# Fitting a nanobody to a HicB-like antitoxin

How can a binder grip a surface where acidic side chains, which favor water or polar partners, lie beside greasy ones that favor burial? That is the problem posed by this site on a HicB-like antitoxin domain-containing protein from Caulobacter. All structures and binding outcomes here are computed predictions, not measurements.

Target sequence: MIRRRNYRIVLKTLSVEDGGGYLATVPDLPGCMSDGATEAEVLTNIEDAIAQWIDHALSEGRKIPEPDRHYRYGT

Starting nanobody: EVQLVESGGGLVQAGGSLRLFCAASGFTVSDNYISWLRQAPGKRREWVALIGPGGAKLYADSVKDRFTISRDNAKNTVSLQMNSLKPEDTAIYFCARLGPYGDPEIDSYYDYWGQGTQVTVSS

Predicted starting complex, target first:
Amino acid sequence: MIRRRNYRIVLKTLSVEDGGGYLATVPDLPGCMSDGATEAEVLTNIEDAIAQWIDHALSEGRKIPEPDRHYRYGT
Amino acid sequence: EVQLVESGGGLVQAGGSLRLFCAASGFTVSDNYISWLRQAPGKRREWVALIGPGGAKLYADSVKDRFTISRDNAKNTVSLQMNSLKPEDTAIYFCARLGPYGDPEIDSYYDYWGQGTQVTVSS
Repeated sequence: MIRRRNYRIVLKTLSVEDGGGYLATVPDLPGCMSDGATEAEVLTNIEDAIAQWIDHALSEGRKIPEPDRHYRYGT
Repeated sequence: EVQLVESGGGLVQAGGSLRLFCAASGFTVSDNYISWLRQAPGKRREWVALIGPGGAKLYADSVKDRFTISRDNAKNTVSLQMNSLKPEDTAIYFCARLGPYGDPEIDSYYDYWGQGTQVTVSS
């Protein structure tokens, strides 16, 4: 079970024509995203999206990508 | 059973408008990411637009400012208003539900697809 999620989150604002609010994506988890009306809501929703992404990947027997960043683990 | 059924396709002259509808059953559209994608003859399927649970609307650059995606929660439908149509918009248009970790531009991340509706734009 992988519980540590230190993934980089990319947050952007959406124009009124694009529905307003915010969109969050997770570069290290392809396709992981959430949207919401406020920054706080989106950041809460992206945590749920990360959990769902991971649960789905595990259900398919896939390895979970590690967060971009550290290479000194395991030495 | 999850189903998506597209309708509203047809023949229209360049500069004209069409509205496509996607009726969903077996799930609630407002809890999911729903996209329109299209496939022109001899080309790869390409993403067109997406609407998210929070109301986010995303568009491919080629259709931005001409197409509008919207959702009717009471009818459990998603629609695509297409204005200022061009011959290059000619394609089969598909409605699809994005899976829990799906990049909207990657076909394998969609877990359910409609059969498609033909849009033909003549010049």

Numbering runs sequentially along each chain, not by an antibody scheme. The nanobody's binding loops are CDR1, CDR2 and CDR3. Each variant is made from, and compared with, the best design so far, called the parent.

## CDR2 at the target's strands and acidic loop

What follows from G to M at position 52? This CDR2 glycine only grazes target D35.

Result: The mutation is predicted to boost binding and is carried forward. M52 packs against target L23, M33, S34 and D35, although binder Y33 loses its hydrogen bonds and packing with D35. Covering nonpolar strand surface with a flexible, hydrophobic side chain probably outweighs that loss.

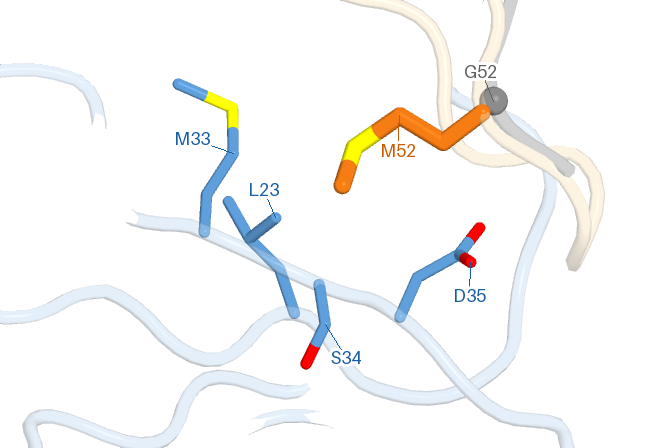
G to M at position 52, with the old residue in gray, the new in orange, and target L23, M33, S34 and D35 in blue. In every panel, a dashed line is a polar contact in that particular model; the text counts only contacts that most of the models share.

How does K to R at position 57 fare? The CDR2 lysine rests against target D18, and their backbones share a hydrogen bond.

Result: Predicted binding is essentially unchanged, so the parent stays. R57 keeps both interactions, suggesting that either long, positively charged side chain suits this acidic loop.

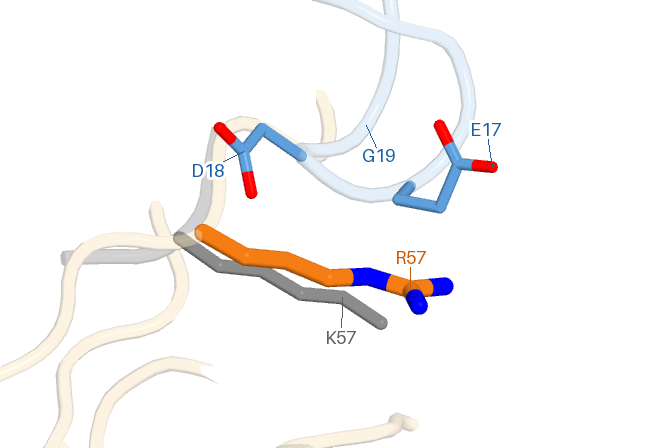
K to R at position 57, beside target E17, D18 and G19.

What about K to T at position 57, replacing the same lysine that packs and hydrogen-bonds with target D18?

Result: This variant underperforms in silico. T57 hardly reaches D18, the backbone hydrogen bond disappears, and binder Y109 stops packing against target H56. Short, uncharged threonine may fail to hold the two backbones together.

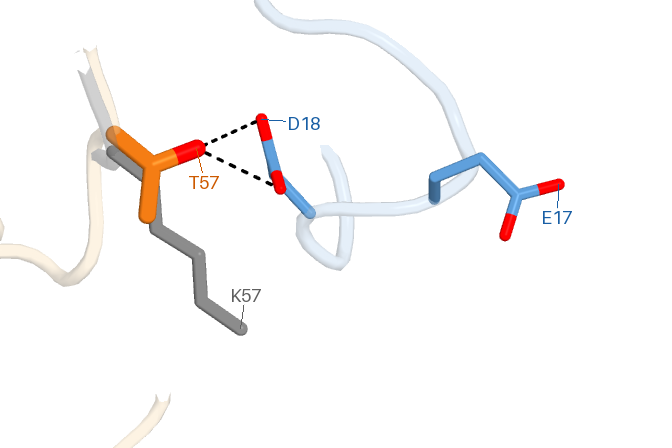
K to T at position 57, with target E17 and D18.

## The CDR3 flank and the CDR2 turn

What is the effect of Y to T at position 109? In the parent, this CDR3 tyrosine lies against target H56 and hydrogen-bonds to target R62.

Result: The mutation is predicted to diminish binding. T109 makes no lasting contact with the target, probably because it cannot span the gap that the aromatic ring bridges.

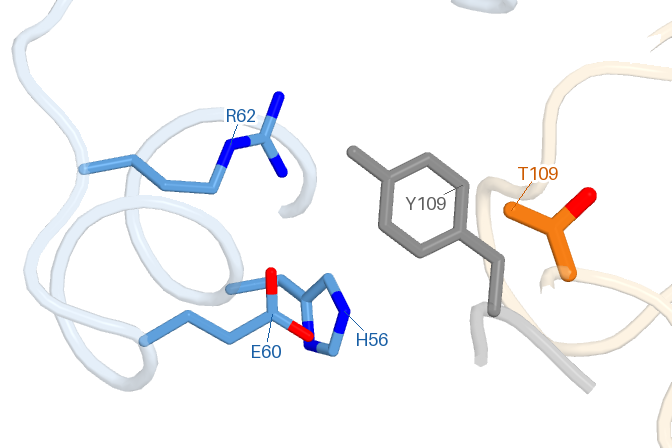
Y to T at position 109, near target H56, E60 and R62.

Does G to Y at position 54 matter? This CDR2 glycine hydrogen-bonds to target D35 through its backbone.

Result: The variant is level with the parent in silico and is not kept. Y54 retains the backbone bond, packs against target D35, G36, A37 and E41, and hydrogen-bonds to E41. The added contacts bring no evident gain, perhaps because immobilizing a large side chain and displacing water offset them.

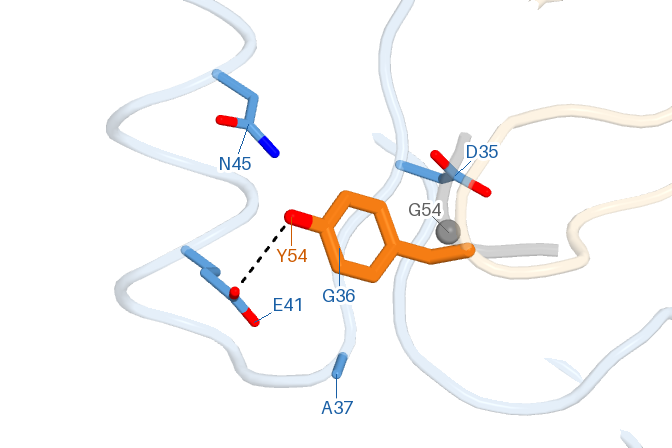
G to Y at position 54, with target D35, G36, A37, E41 and N45.

How does G to A at position 54 compare, starting from the same glycine and its backbone bond to target D35?

Result: Alanine outperforms glycine in silico, and this variant becomes the parent. A54 preserves the bond and adds packing against target D35 and G36. Its methyl group plausibly buries a little surface and steadies the turn at little cost.

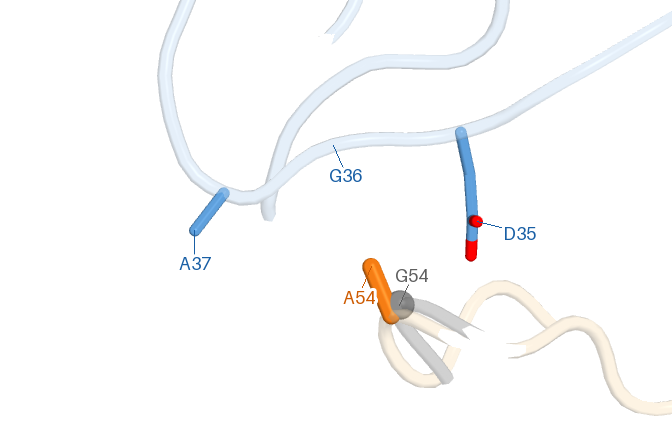
G to A at position 54, beside target D35, G36 and A37.

What happens with K to Y at position 57? The lysine still leans on target D18 and bonds to its backbone.

Result: Predicted binding is sharply diminished. The nanobody cannot be placed reliably on the target, so there are no new contacts to interpret. Taken with arginine and threonine, tyrosine suggests that this position needs flexible length, positive charge or both.

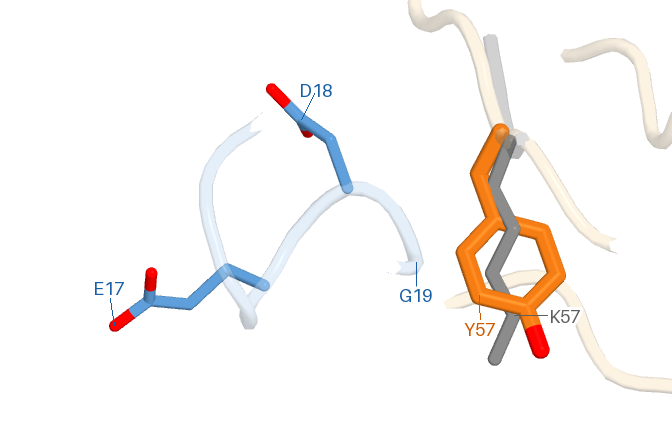
K to Y at position 57, near target E17, D18 and G19.

Where does Y to W at position 109 lead? In the current parent's structure, the tyrosine only brushes target R62.

Result: The two designs perform alike in silico, and tyrosine stays. W109 packs against target W53 and H56, while binder L50 gains contact with target M33. Given the threonine outcome, a large aromatic side chain seems useful here, with either ring serving.

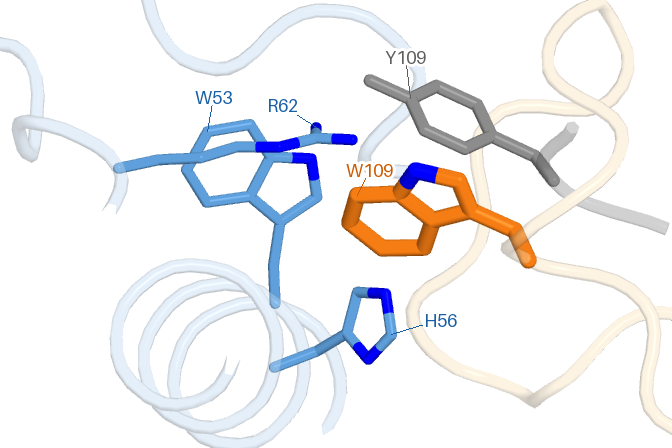
Y to W at position 109, with target W53, H56 and R62.

## The patch around target M33 and D35

What comes of pairing P to R at position 53 with P to W at position 104? P53 in CDR2 skims target D35, and P104 in CDR3 sits against target M33.

Result: Together the mutations underperform in silico. R53 makes only glancing contact with target S34 and D35, W104 packs against target G31 and M33, and binder P100 loses its packing with target Q52. Removing prolines may loosen the loops, but neither mutation can be blamed individually.

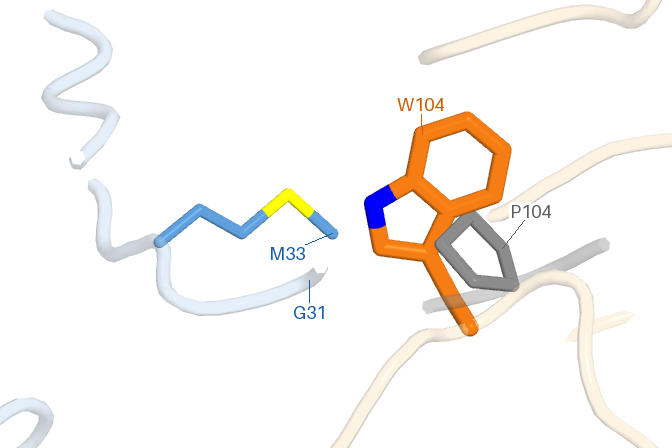
P to W at position 104, beside target G31 and M33.

How does the interface respond to M to N at position 52? The methionine covers target L23, M33, S34 and D35.

Result: The variant underperforms by a wide margin in silico, and no dependable bound arrangement emerges. Asparagine is shorter and polar, so it likely cannot replace methionine over the hydrophobic part of this patch.

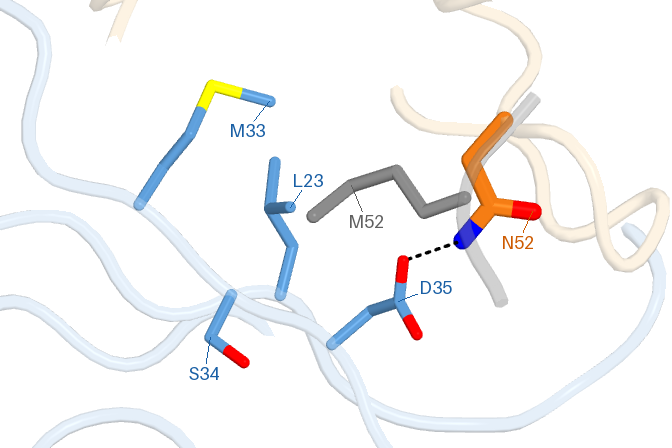
M to N at position 52, with target L23, M33, S34 and D35.

What does D to L at position 103 do? This CDR3 aspartate lies against G31 in a target loop.

Result: Leucine is predicted to diminish binding. It packs against target C32 and W53 instead of G31, and binder P100 loses contact with target Q52. The hydrophobic side chain may draw CDR3 into a less favorable placement.

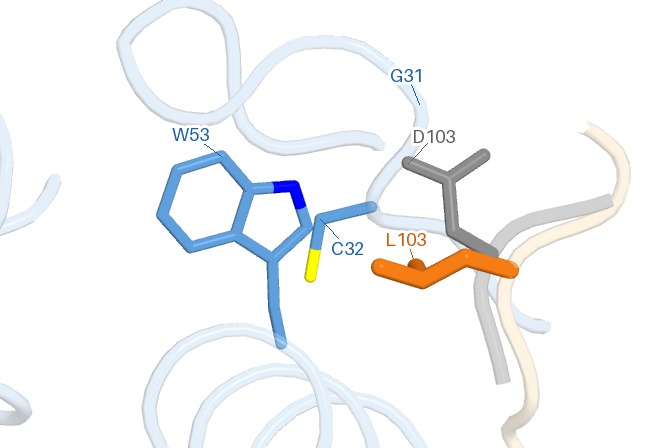
D to L at position 103, with the old binder laid onto the new pose near target G31, C32 and W53.

How does A to V at position 54 fare? The alanine touches target D35 and G36, with a backbone hydrogen bond to D35.

Result: In silico, valine underperforms alanine. V54 keeps those interactions and also reaches target A37, so the contacts do not explain the decline. One possibility is that branching close to the backbone strains the turn.

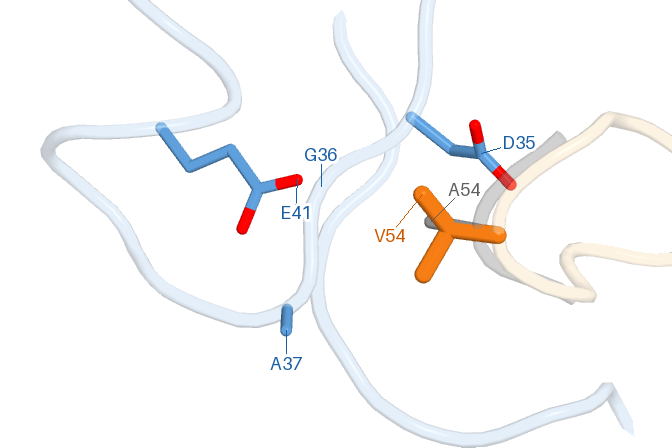
A to V at position 54, beside target D35, G36, A37 and E41.

What follows from L to V at position 58? This CDR2 leucine is in faint contact with target L23 and M33.

Result: Binding is predicted to diminish. V58 packs against target L23, but binder P100 no longer rests on target Q52. The shorter side chain may subtly change how the whole nanobody sits.

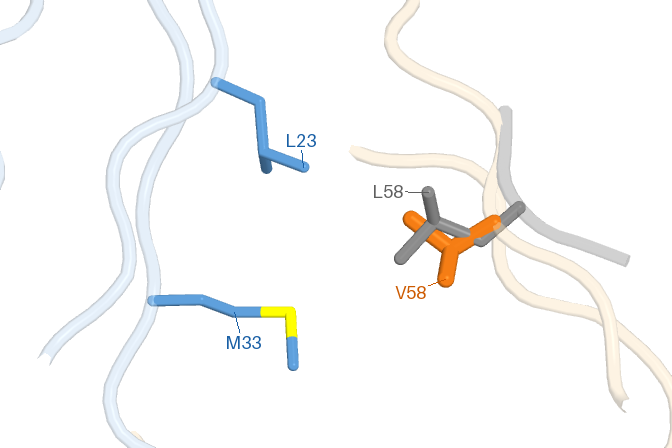
L to V at position 58, with target L23 and M33.

What happens when Y to Q at position 33 accompanies G to P at position 99? Binder Y33, in CDR1, hydrogen-bonds to the backbone of target M33, while binder G99, in CDR3, has no persistent target contact.

Result: The pair outperforms the parent in silico, and both mutations are carried forward. Q33 only grazes target M33 and P99 makes no regular contact, leaving the gain unexplained by contacts. Proline might stiffen CDR3 in a useful shape, or glutamine might ease crowding, but no variant separates their effects.

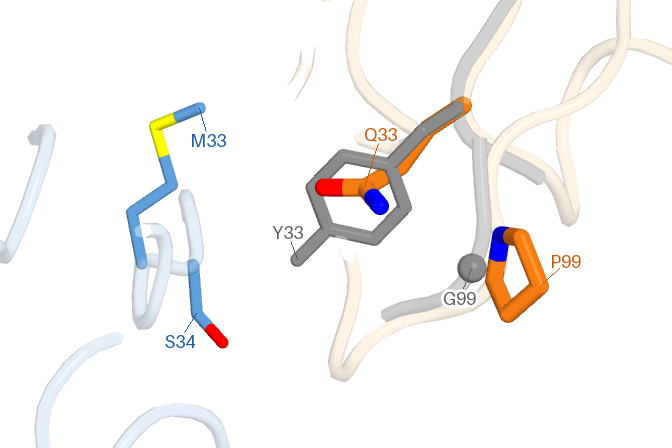
Y to Q at position 33 and G to P at position 99, with target M33 and S34.

## From the strands to the helix

What is the effect of L to Y at position 58? In the new parent, the leucine is seated against target L23.

Result: Tyrosine is predicted to diminish binding greatly. It still contacts L23, but binder K57, D103 and P104 lose their packing with target D18, G31 and M33, respectively. Meanwhile, binder P100 picks up target A49, and binder Y101 picks up target Q52. The bulky ring probably shifts the nanobody away from several established contacts.

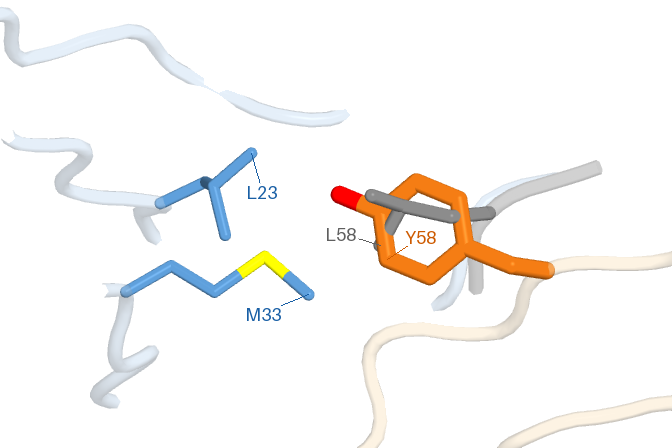
L to Y at position 58, beside target L23 and M33.

What comes of M to G at position 52 together with G to R at position 102? The methionine spans target L23, M33, S34 and D35, and the CDR3 glycine just brushes target G31.

Result: This variant severely underperforms in silico, with no trustworthy placement on the target. Losing methionine's packing is a likely contributor, given the other variants at position 52, but arginine's share is unknown.

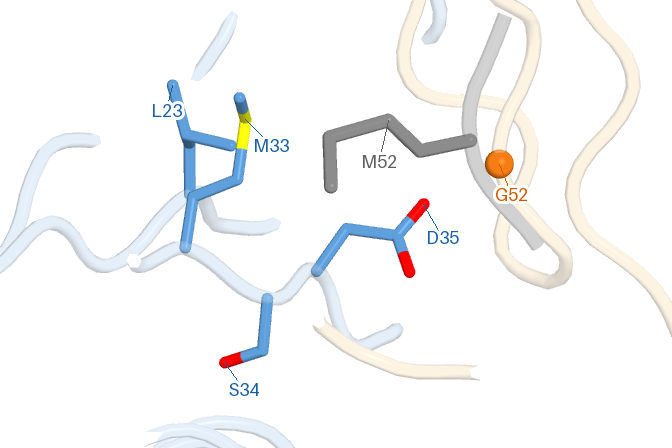
M to G at position 52, with target L23, M33, S34 and D35.

How does G to Y at position 102 fare alone, replacing the glycine that lightly touches target G31?

Result: Predicted binding diminishes steeply. Y102 packs and hydrogen-bonds with target H56, while binder Y101 leaves H56 for target A49 and Q52, and binder P100 loses Q52. The new ring appears to displace its neighbors along the helix, and the loop may also need glycine's backbone freedom.

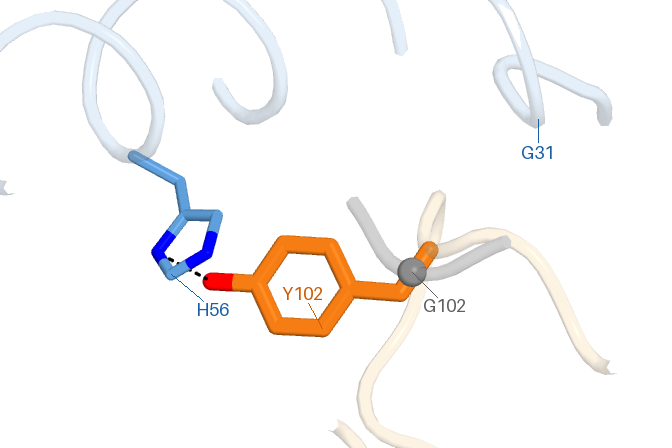
G to Y at position 102, near target G31 and H56.

## The whole interface

The best design overall combines Y to Q at position 33, G to M at position 52, G to A at position 54 and G to P at position 99. It far outperforms the starting nanobody in silico, and its interface is predicted with moderate confidence.

Final nanobody: EVQLVESGGGLVQAGGSLRLFCAASGFTVSDNQISWLRQAPGKRREWVALIMPAGAKLYADSVKDRFTISRDNAKNTVSLQMNSLKPEDTAIYFCARLPPYGDPEIDSYYDYWGQGTQVTVSS

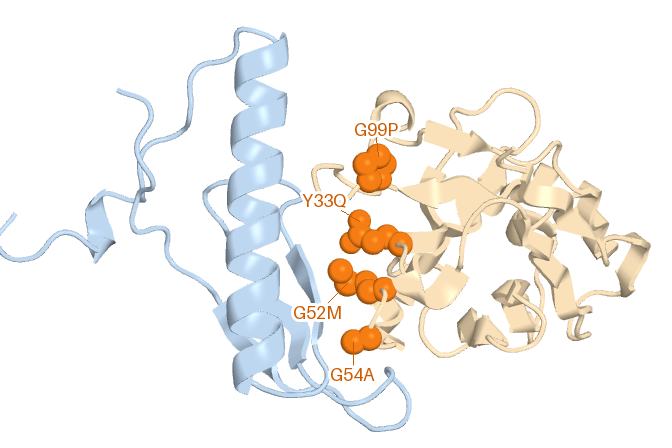
The final complex, with the target in pale blue, the binder in pale orange and side chains that differ from the start as orange spheres.

Along the target's strands, the predictions favor a closely fitted CDR2. Binder position 52 suits a long hydrophobic side chain over target L23 and M33, rather than glycine or asparagine. Alanine does best at 54, where its backbone joins those of binder G55 and A56 in bonding to target D35. Position 57 favors lysine or arginine beside target D18, and 58 favors leucine against target L23.

In CDR3, the predictions favor keeping P100 on target Q52, aromatic Y101 on target W53 and H56, D103 on target G31 and P104 on target M33. They also favor glycine at binder position 102, an aromatic ring at 109, and binder Q33 and P99 as a pair, though these make little direct contact.

The predictions argue against threonine or tyrosine at binder position 57, valine at 54 or 58, tyrosine at 58 or 102, and leucine at 103. Extra local contacts do not guarantee better predicted binding, especially when they unsettle contacts elsewhere.